Mutating a nanobody against an aldehyde-activating protein

The target is an aldehyde-activating protein from Alphaproteobacteria.

Target sequence: MLISGQCLCGAVHYRGETEPQFQVKCYCTDCRKSSAAGHAAMMGFAREAIAVSGEVKEFHSRADSGTEVARAFCPICGSGIYSKNAAMPHLIFLRASTLDNPDLFAPQIVVWAARAPSWDPVAKGIQAFSEGPPRG

Starting nanobody, numbered sequentially along its chain: EVQLVESGGGLVQAGGSLRLFCAASGFTLINIPIAWLRQAPGKRREWVALIISDEFTFYADSVKDRFTISRDNAKNTVSLQMNSLKPEDTAIYFCARWLSSKLDLWGQGTQVTVSS

Computed backbone of the complex, before any changes:
Amino acid sequence: MLISGQCLCGAVHYRGETEPQFQVKCYCTDCRKSSAAGHAAMMGFAREAIAVSGEVKEFHSRADSGTEVARAFCPICGSGIYSKNAAMPHLIFLRASTLDNPDLFAPQIVVWAARAPSWDPVAKGIQAFSEGPPRG
Amino acid sequence: EVQLVESGGGLVQAGGSLRLFCAASGFTLINIPIAWLRQAPGKRREWVALIISDEFTFYADSVKDRFTISRDNAKNTVSLQMNSLKPEDTAIYFCARWLSSKLDLWGQGTQVTVSS
């Protein structure tokens, strides 16, 4: 699969030729706030299979699970590009909203579904977990 | 040939515990997500648990805090520890490999029966 995407202003872009390991919608509070939407749409790839070009800025925080998460965004336009989770150091999670072809995103699970706001409901027919991973 | 084989099913009284095992042959489980699903008589197959990594696990609401999914890479197995079992947990339990965003390989299933 050929993957490419970019931020709103084009200063940050990524490319890869690989298959996603999984495709997820996350409704946790951090994902809602960092995406400026009701949820984050994320594609997980082997980190070395994705080449990111352009300067990003990273915001570091600790998830509810206790795990360190780095969220990268374009410092010029603010577009969220990817996240890195210390519990899965071999993966990079690209924001599907930045894909050049957004229809490549085919989510198969929803996590933290209990946190979905009323205006961004979880679609029927997709496997939804009310909460995310246990503490650890 | 690649396959998954479940074991550890059986009959247990309500409140009891069982541990299921999912053994992989022909491939390694390292970095491969594994799901447990179950099917009760007359019902559709439902997701029970998913392990992506040791720190990244998910559970259906009906089993949360009672079931624990874990991986043993040395034994090339995934296990499901089931505690505080209820009659409604009675089902055939399947493990399945999640590869390229699909459940592409399934075991044959193991029966779990929980009596009151």

All structures and binding outcomes here are computed predictions, not measurements.

Q: What does N31P, in the nanobody's CDR1 loop, do to the starting design?

A: Predicted binding is about the same. Proline rests against the target's H90 as asparagine did, and contacts lost elsewhere, with target A87 and Q108, carry no clear cost. The starting design remains the template, meaning the best design so far, on which each new one is built.

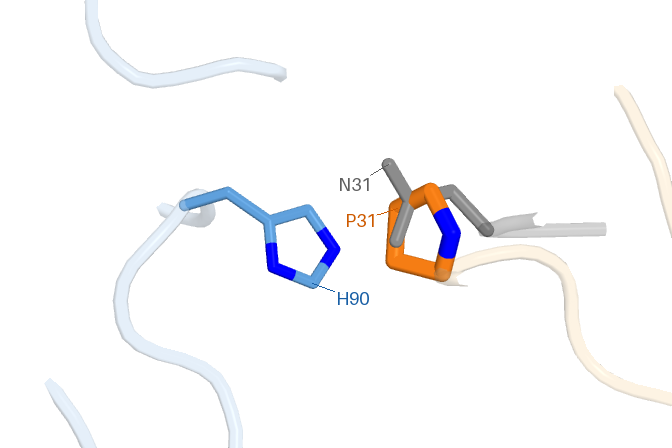
N31P beside target H90, with the old side chain in gray, the new one in orange and the target in blue. In every panel, a dashed line is a polar contact in that particular model; some don't hold up in repeat predictions, and the text doesn't count them.

Q: What about F58S, in CDR2?

A: This is a far poorer predicted binder. The phenylalanine ring lies against target V111, F129, G132 and P133, and with serine the nanobody can no longer be placed reliably. A small polar side chain probably cannot cover this largely nonpolar patch.

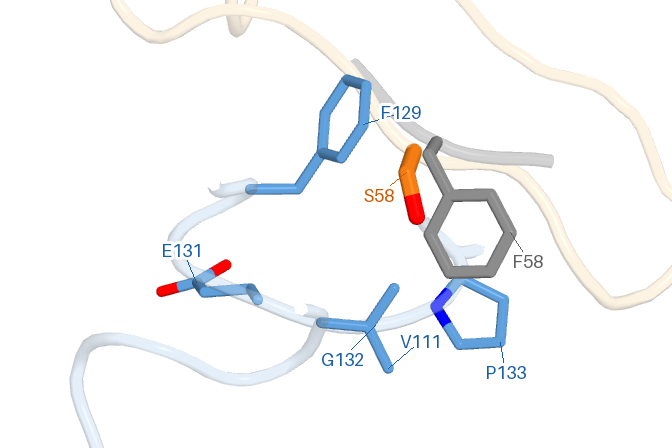
F58S with target V111, F129 and E131 to P133.

Q: How does S101H, in CDR3, fare?

A: It is expected to hurt. Histidine keeps the backbone hydrogen bond to target Q108, touches P20 and Q23, and hydrogen bonds to Q23, while the nanobody's E55 leaves target A87. With those local gains, the contacts do not readily explain the decline.

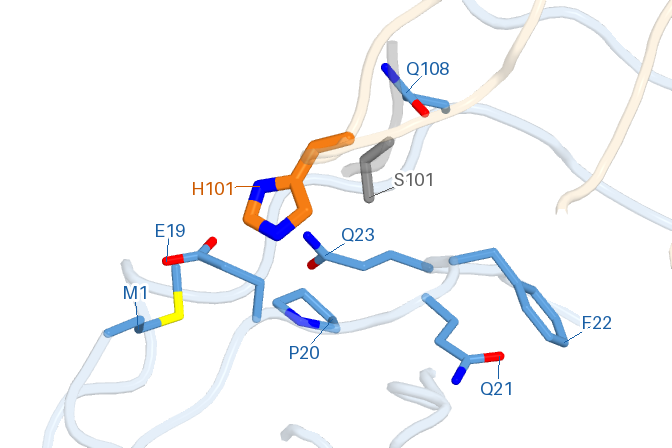
S101H with target E19 to Q23 and Q108.

Q: What happens with N31D/P33L/F56W, spanning CDR1 and CDR2?

A: The modelled interaction gets stronger, and this becomes the template. Where N31 touched only target H90, D31 also reaches M88 and L91 and hydrogen bonds to the H90 backbone. L33 meets target F22, whereas proline had no steady partner. W56 keeps the old ring's contact with target M88 but loses P133. Elsewhere, nanobody E55, L99 and S100 pick up target S65, Q21 and E19, respectively. Both polar anchoring and hydrophobic packing may contribute, but this design cannot separate the three mutations.

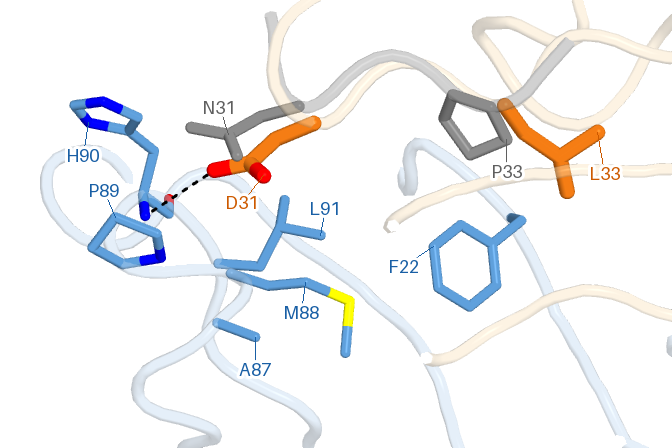
N31D and P33L near target F22 and A87 to L91, with the old binder laid onto the new pose.

Q: What comes of D31L/L50E/W56V, in the same two loops?

A: The set is expected to hurt badly, and no dependable binding pose emerges. In the template, D31 bonds to the target's H90 backbone, L50 lies against target F129, and W56 covers target M88. Losing the hydrogen bond, putting a charge beside an aromatic ring and shrinking the tryptophan are all plausible causes.

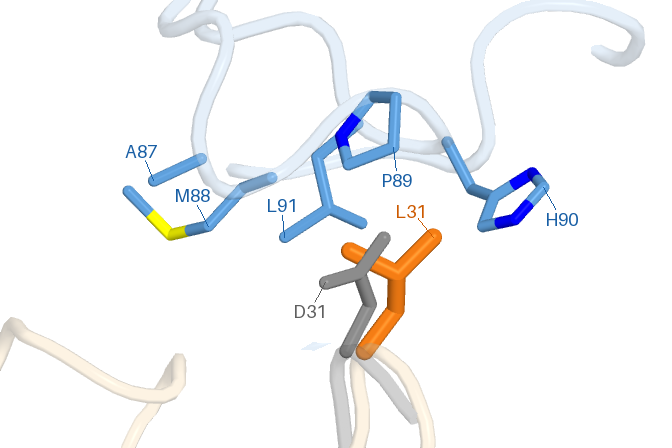
D31L near target A87 to L91, with the variant laid onto the earlier design's pose.

Q: And D31I alone, in CDR1?

A: The result is a poorer predicted binder. Isoleucine still touches target H90, but gives up M88, L91 and the bond to the H90 backbone. Nanobody I52, K64 and L99 also lose packing. This suggests that the target loop is better served by a short hydrogen bond acceptor than by hydrophobic bulk.

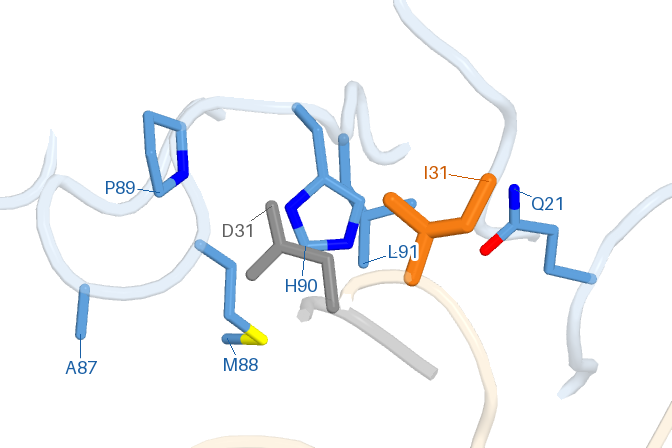
D31I with target Q21 and A87 to L91.

Q: How does S53G/L99N/S100F, across CDR2 and CDR3, compare?

A: The modelled interaction gets weaker. G53 and N99 only graze target M88 and Q21, which their predecessors packed against. F100 still touches target E19 but lacks serine's backbone hydrogen bond with P20, and nanobody W98 and S101 lose their bonds to target Q108. CDR3 seems less well seated, though no one mutation can be blamed.

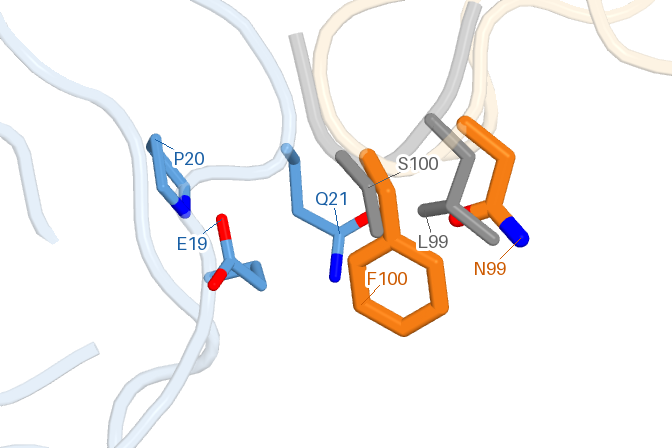
S100F and L99N beside target E19, P20 and Q21.

Q: What is the effect of F58Y, in CDR2?

A: It is expected to help, and it joins the template. Tyrosine keeps the ring's contacts with target V111, F129, E131, G132 and P133, and adds W112. The hydroxyl probably extends its reach without sacrificing aromatic packing. CDR3 also trades hydrogen bonds: S101 gains a backbone bond with target Q21, while W98 and S100 lose theirs to target Q108 and P20.

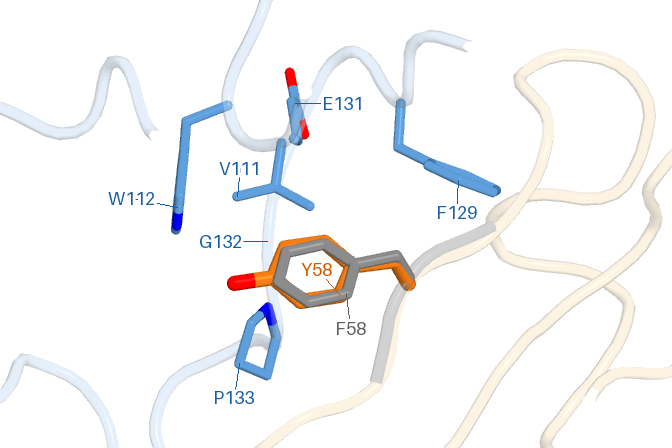
F58Y with target V111, W112, F129 and E131 to P133.

Q: Where does L50F/S53Q/S100N, in CDR2 and CDR3, lead?

A: To a much poorer predicted binder. F50 adds target I109 to leucine's contact with F129, and N100 settles against target E19, but Q53 only brushes target A87, where serine packed. Nanobody D31, E55 and Y58 lose target M88, S65 and W112, respectively. The larger side chains may together nudge the nanobody out of position.

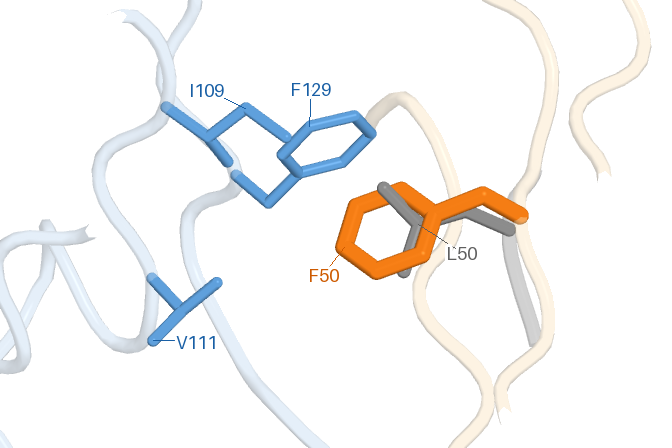
L50F with target I109, V111 and F129.

Q: What if S101G removes a CDR3 side chain?

A: That is expected to hurt. The serine hydroxyl hydrogen bonds to target Q23 and the P20 backbone, which glycine cannot reproduce. Main-chain bonds with target P20 and Q108 survive, but the one with Q21 goes. Since histidine also fell short, this site seems to suit a side chain that is both small and polar.

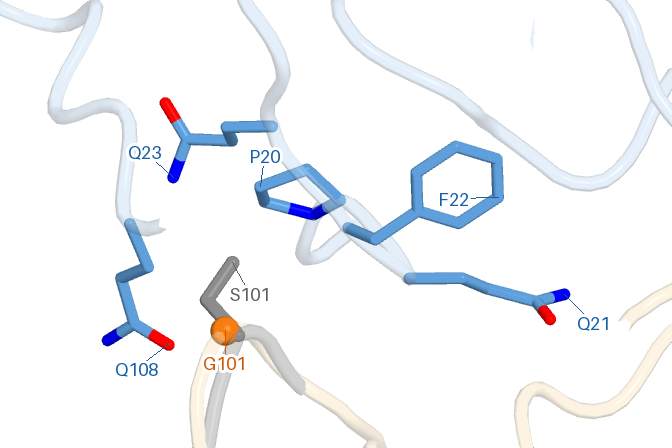
S101G with target P20 to Q23 and Q108.

Q: What does S100I do, one position earlier?

A: The modelled interaction gets much weaker. Serine only skims target E19, P20 and Q21, while isoleucine presses on E19. Its neighbour S101 loses the backbone bond with target Q21, and nanobody E55 and Y58 lose target S65 and W112. A branched, greasy side chain may sit awkwardly beside glutamate and disturb the loop.

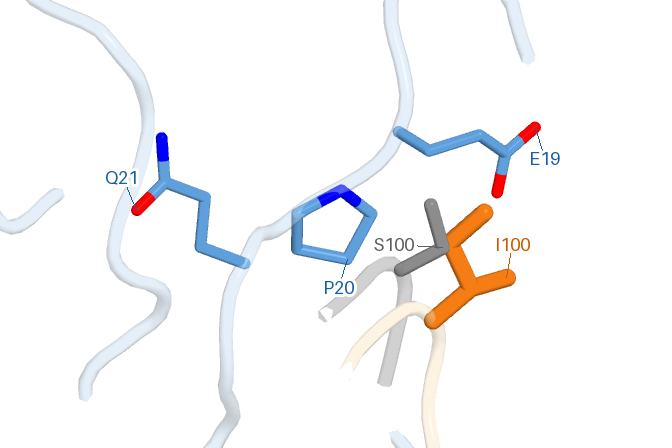
S100I beside target E19, P20 and Q21.

Q: Back in CDR1, how does D31Q turn out?

A: It gives a far poorer predicted binder. Like isoleucine, glutamine retains target H90 but loses M88, L91 and the bond to the H90 backbone. Nanobody E55 and Y58 shed contacts too. Polarity alone appears insufficient, so aspartate's short reach, its charge or both probably matter.

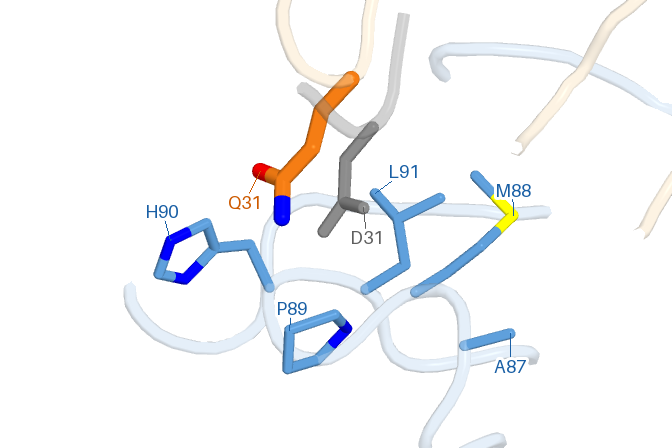
D31Q with target A87 to L91.

Q: What follows from S53P, in CDR2?

A: This mutation is expected to hurt greatly. Serine sits against target A87, and with proline the prediction finds no convincing pose. So modest a contact hardly explains the drop. Proline restricts the backbone and removes its amide hydrogen, which may distort CDR2.

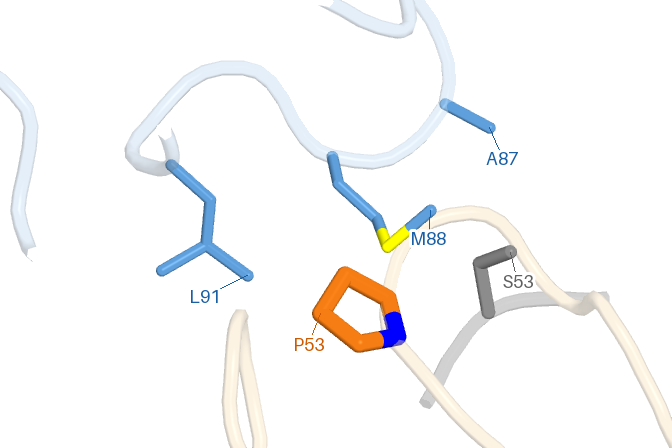
S53P near target A87, M88 and L91, with the variant laid onto the earlier design's pose.

Q: How about S100V, in CDR3?

A: The modelled interaction becomes far weaker. Valine packs against target E19, which serine only skimmed, while nanobody E55 loses target S65 and Y58 loses target W112 and E131. A new contact between nanobody Y59 and target P134 does not compensate. Valine and isoleucine both branch next to the backbone, a shape this loop may tolerate poorly.

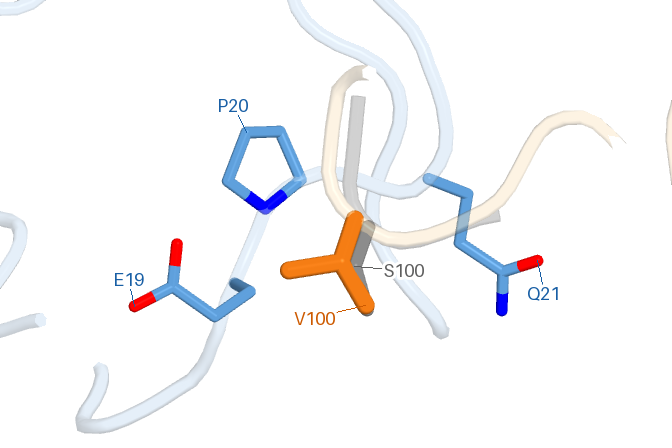
S100V beside target E19, P20 and Q21.

Q: And L99V, next door in CDR3?

A: This is a poorer predicted binder. Leucine lies against target Q21, which valine scarcely reaches. No other contacts change, so the shorter side chain is the likely cause.

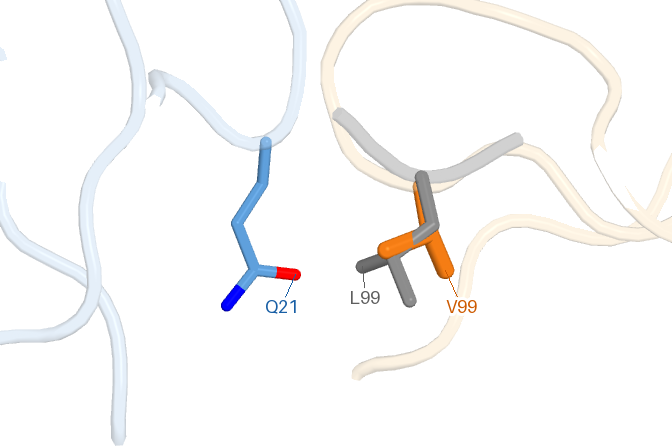
L99V beside target Q21.

Q: What does W98L, also in CDR3, change?

A: It yields a far better predicted binder and becomes the template. Leucine keeps tryptophan's contacts with target F22 and Q108 and gives up I109, which nanobody L50 now touches. Nanobody D31 gains a backbone hydrogen bond to target Q21, although E55 loses target S65. A smaller hydrophobic side chain plausibly lets the surrounding loops settle closer.

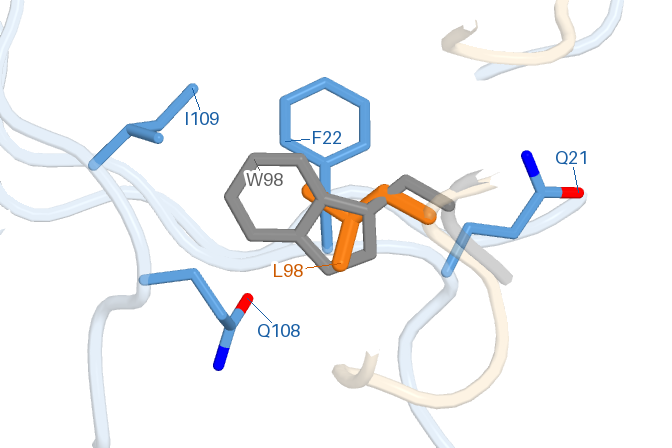
W98L with target Q21, F22, Q108 and I109.

Q: How does D31W/I52T/Y58L, in CDR1 and CDR2, perform?

A: The modelled interaction gets much weaker. W31 touches target P89 and H90 but loses aspartate's contacts with Q21, M88 and L91. T52 keeps target M88 and loses F22. L58 gives up target E131, P133 and W112, to which the template's tyrosine now hydrogen bonds. Nanobody W56 shifts toward target F22 and P133. Each mutated site loses something, so the cost may be shared.

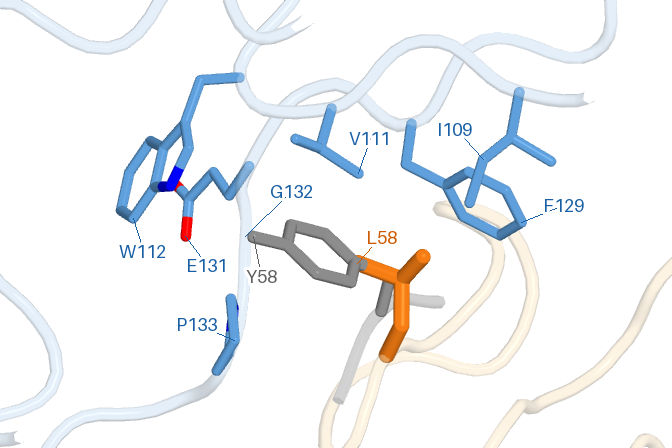
Y58L with target I109, V111, W112, F129 and E131 to P133.

Q: What happens with E55D/Y58K/S101R, in CDR2 and CDR3?

A: The combination is expected to hurt severely. The shorter D55 hardly reaches target A87. K58 forms a salt bridge with target E131, but nanobody K64 loses its own, and tyrosine's contacts with target W112, G132 and P133 disappear. R101 exchanges serine's hydrogen bond network for a bond to the target's L104 backbone. The new polar contacts seem a poor trade, though the mutations are not separated here.

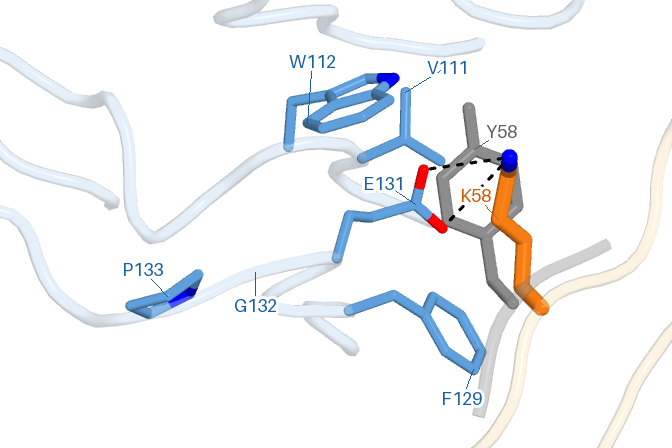
Y58K with target V111, W112, F129 and E131 to P133.

The best design overall carries N31D/P33L/F56W/F58Y/W98L. It is a far better predicted binder than the starting nanobody, and its interface is modelled with confidence.

Final sequence: EVQLVESGGGLVQAGGSLRLFCAASGFTLIDILIAWLRQAPGKRREWVALIISDEWTYYADSVKDRFTISRDNAKNTVSLQMNSLKPEDTAIYFCARLLSSKLDLWGQGTQVTVSS

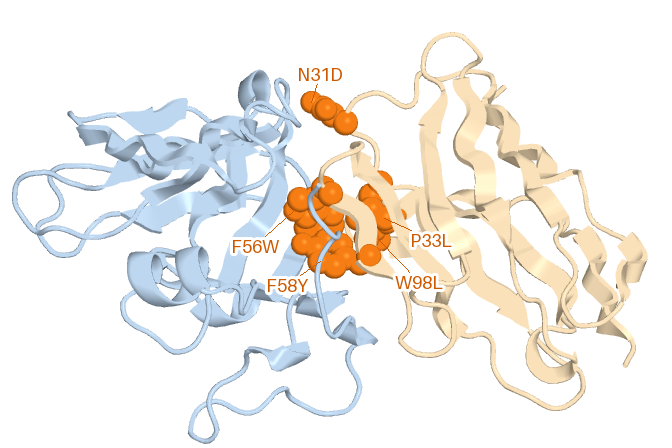
The whole final complex, with the target in pale blue, the binder in pale orange and the side chains that differ from the start as orange spheres.

So what does this target want? The predictions favor an aromatic ring at nanobody position 58, preferably tyrosine, over the target patch formed by V111, W112, F129 and E131 to P133. At position 31 they favor aspartate, bonded to target H90 and tucked against M88 and L91. In CDR3 they prefer leucine to tryptophan at 98, leucine to valine at 99, and serines at 100 and 101, where the loop pairs with the target backbone at P20 and Q21.

Around these, nanobody L33, W47, L50, I52 and W56 form a hydrophobic surface against target F22, M88, I109 and F129, while framework D61 and K64 make polar contacts with target S130 and E131. None of these nanobody positions is tested alone, so their individual worth is less certain.

The predictions argue against removing the ring at 58, replacing aspartate at 31, placing proline at 53 or valine or isoleucine at 100, and either enlarging or removing the side chain at 101. They favor mutations that preserve the fit of the other loops, since a new local contact often comes with losses elsewhere.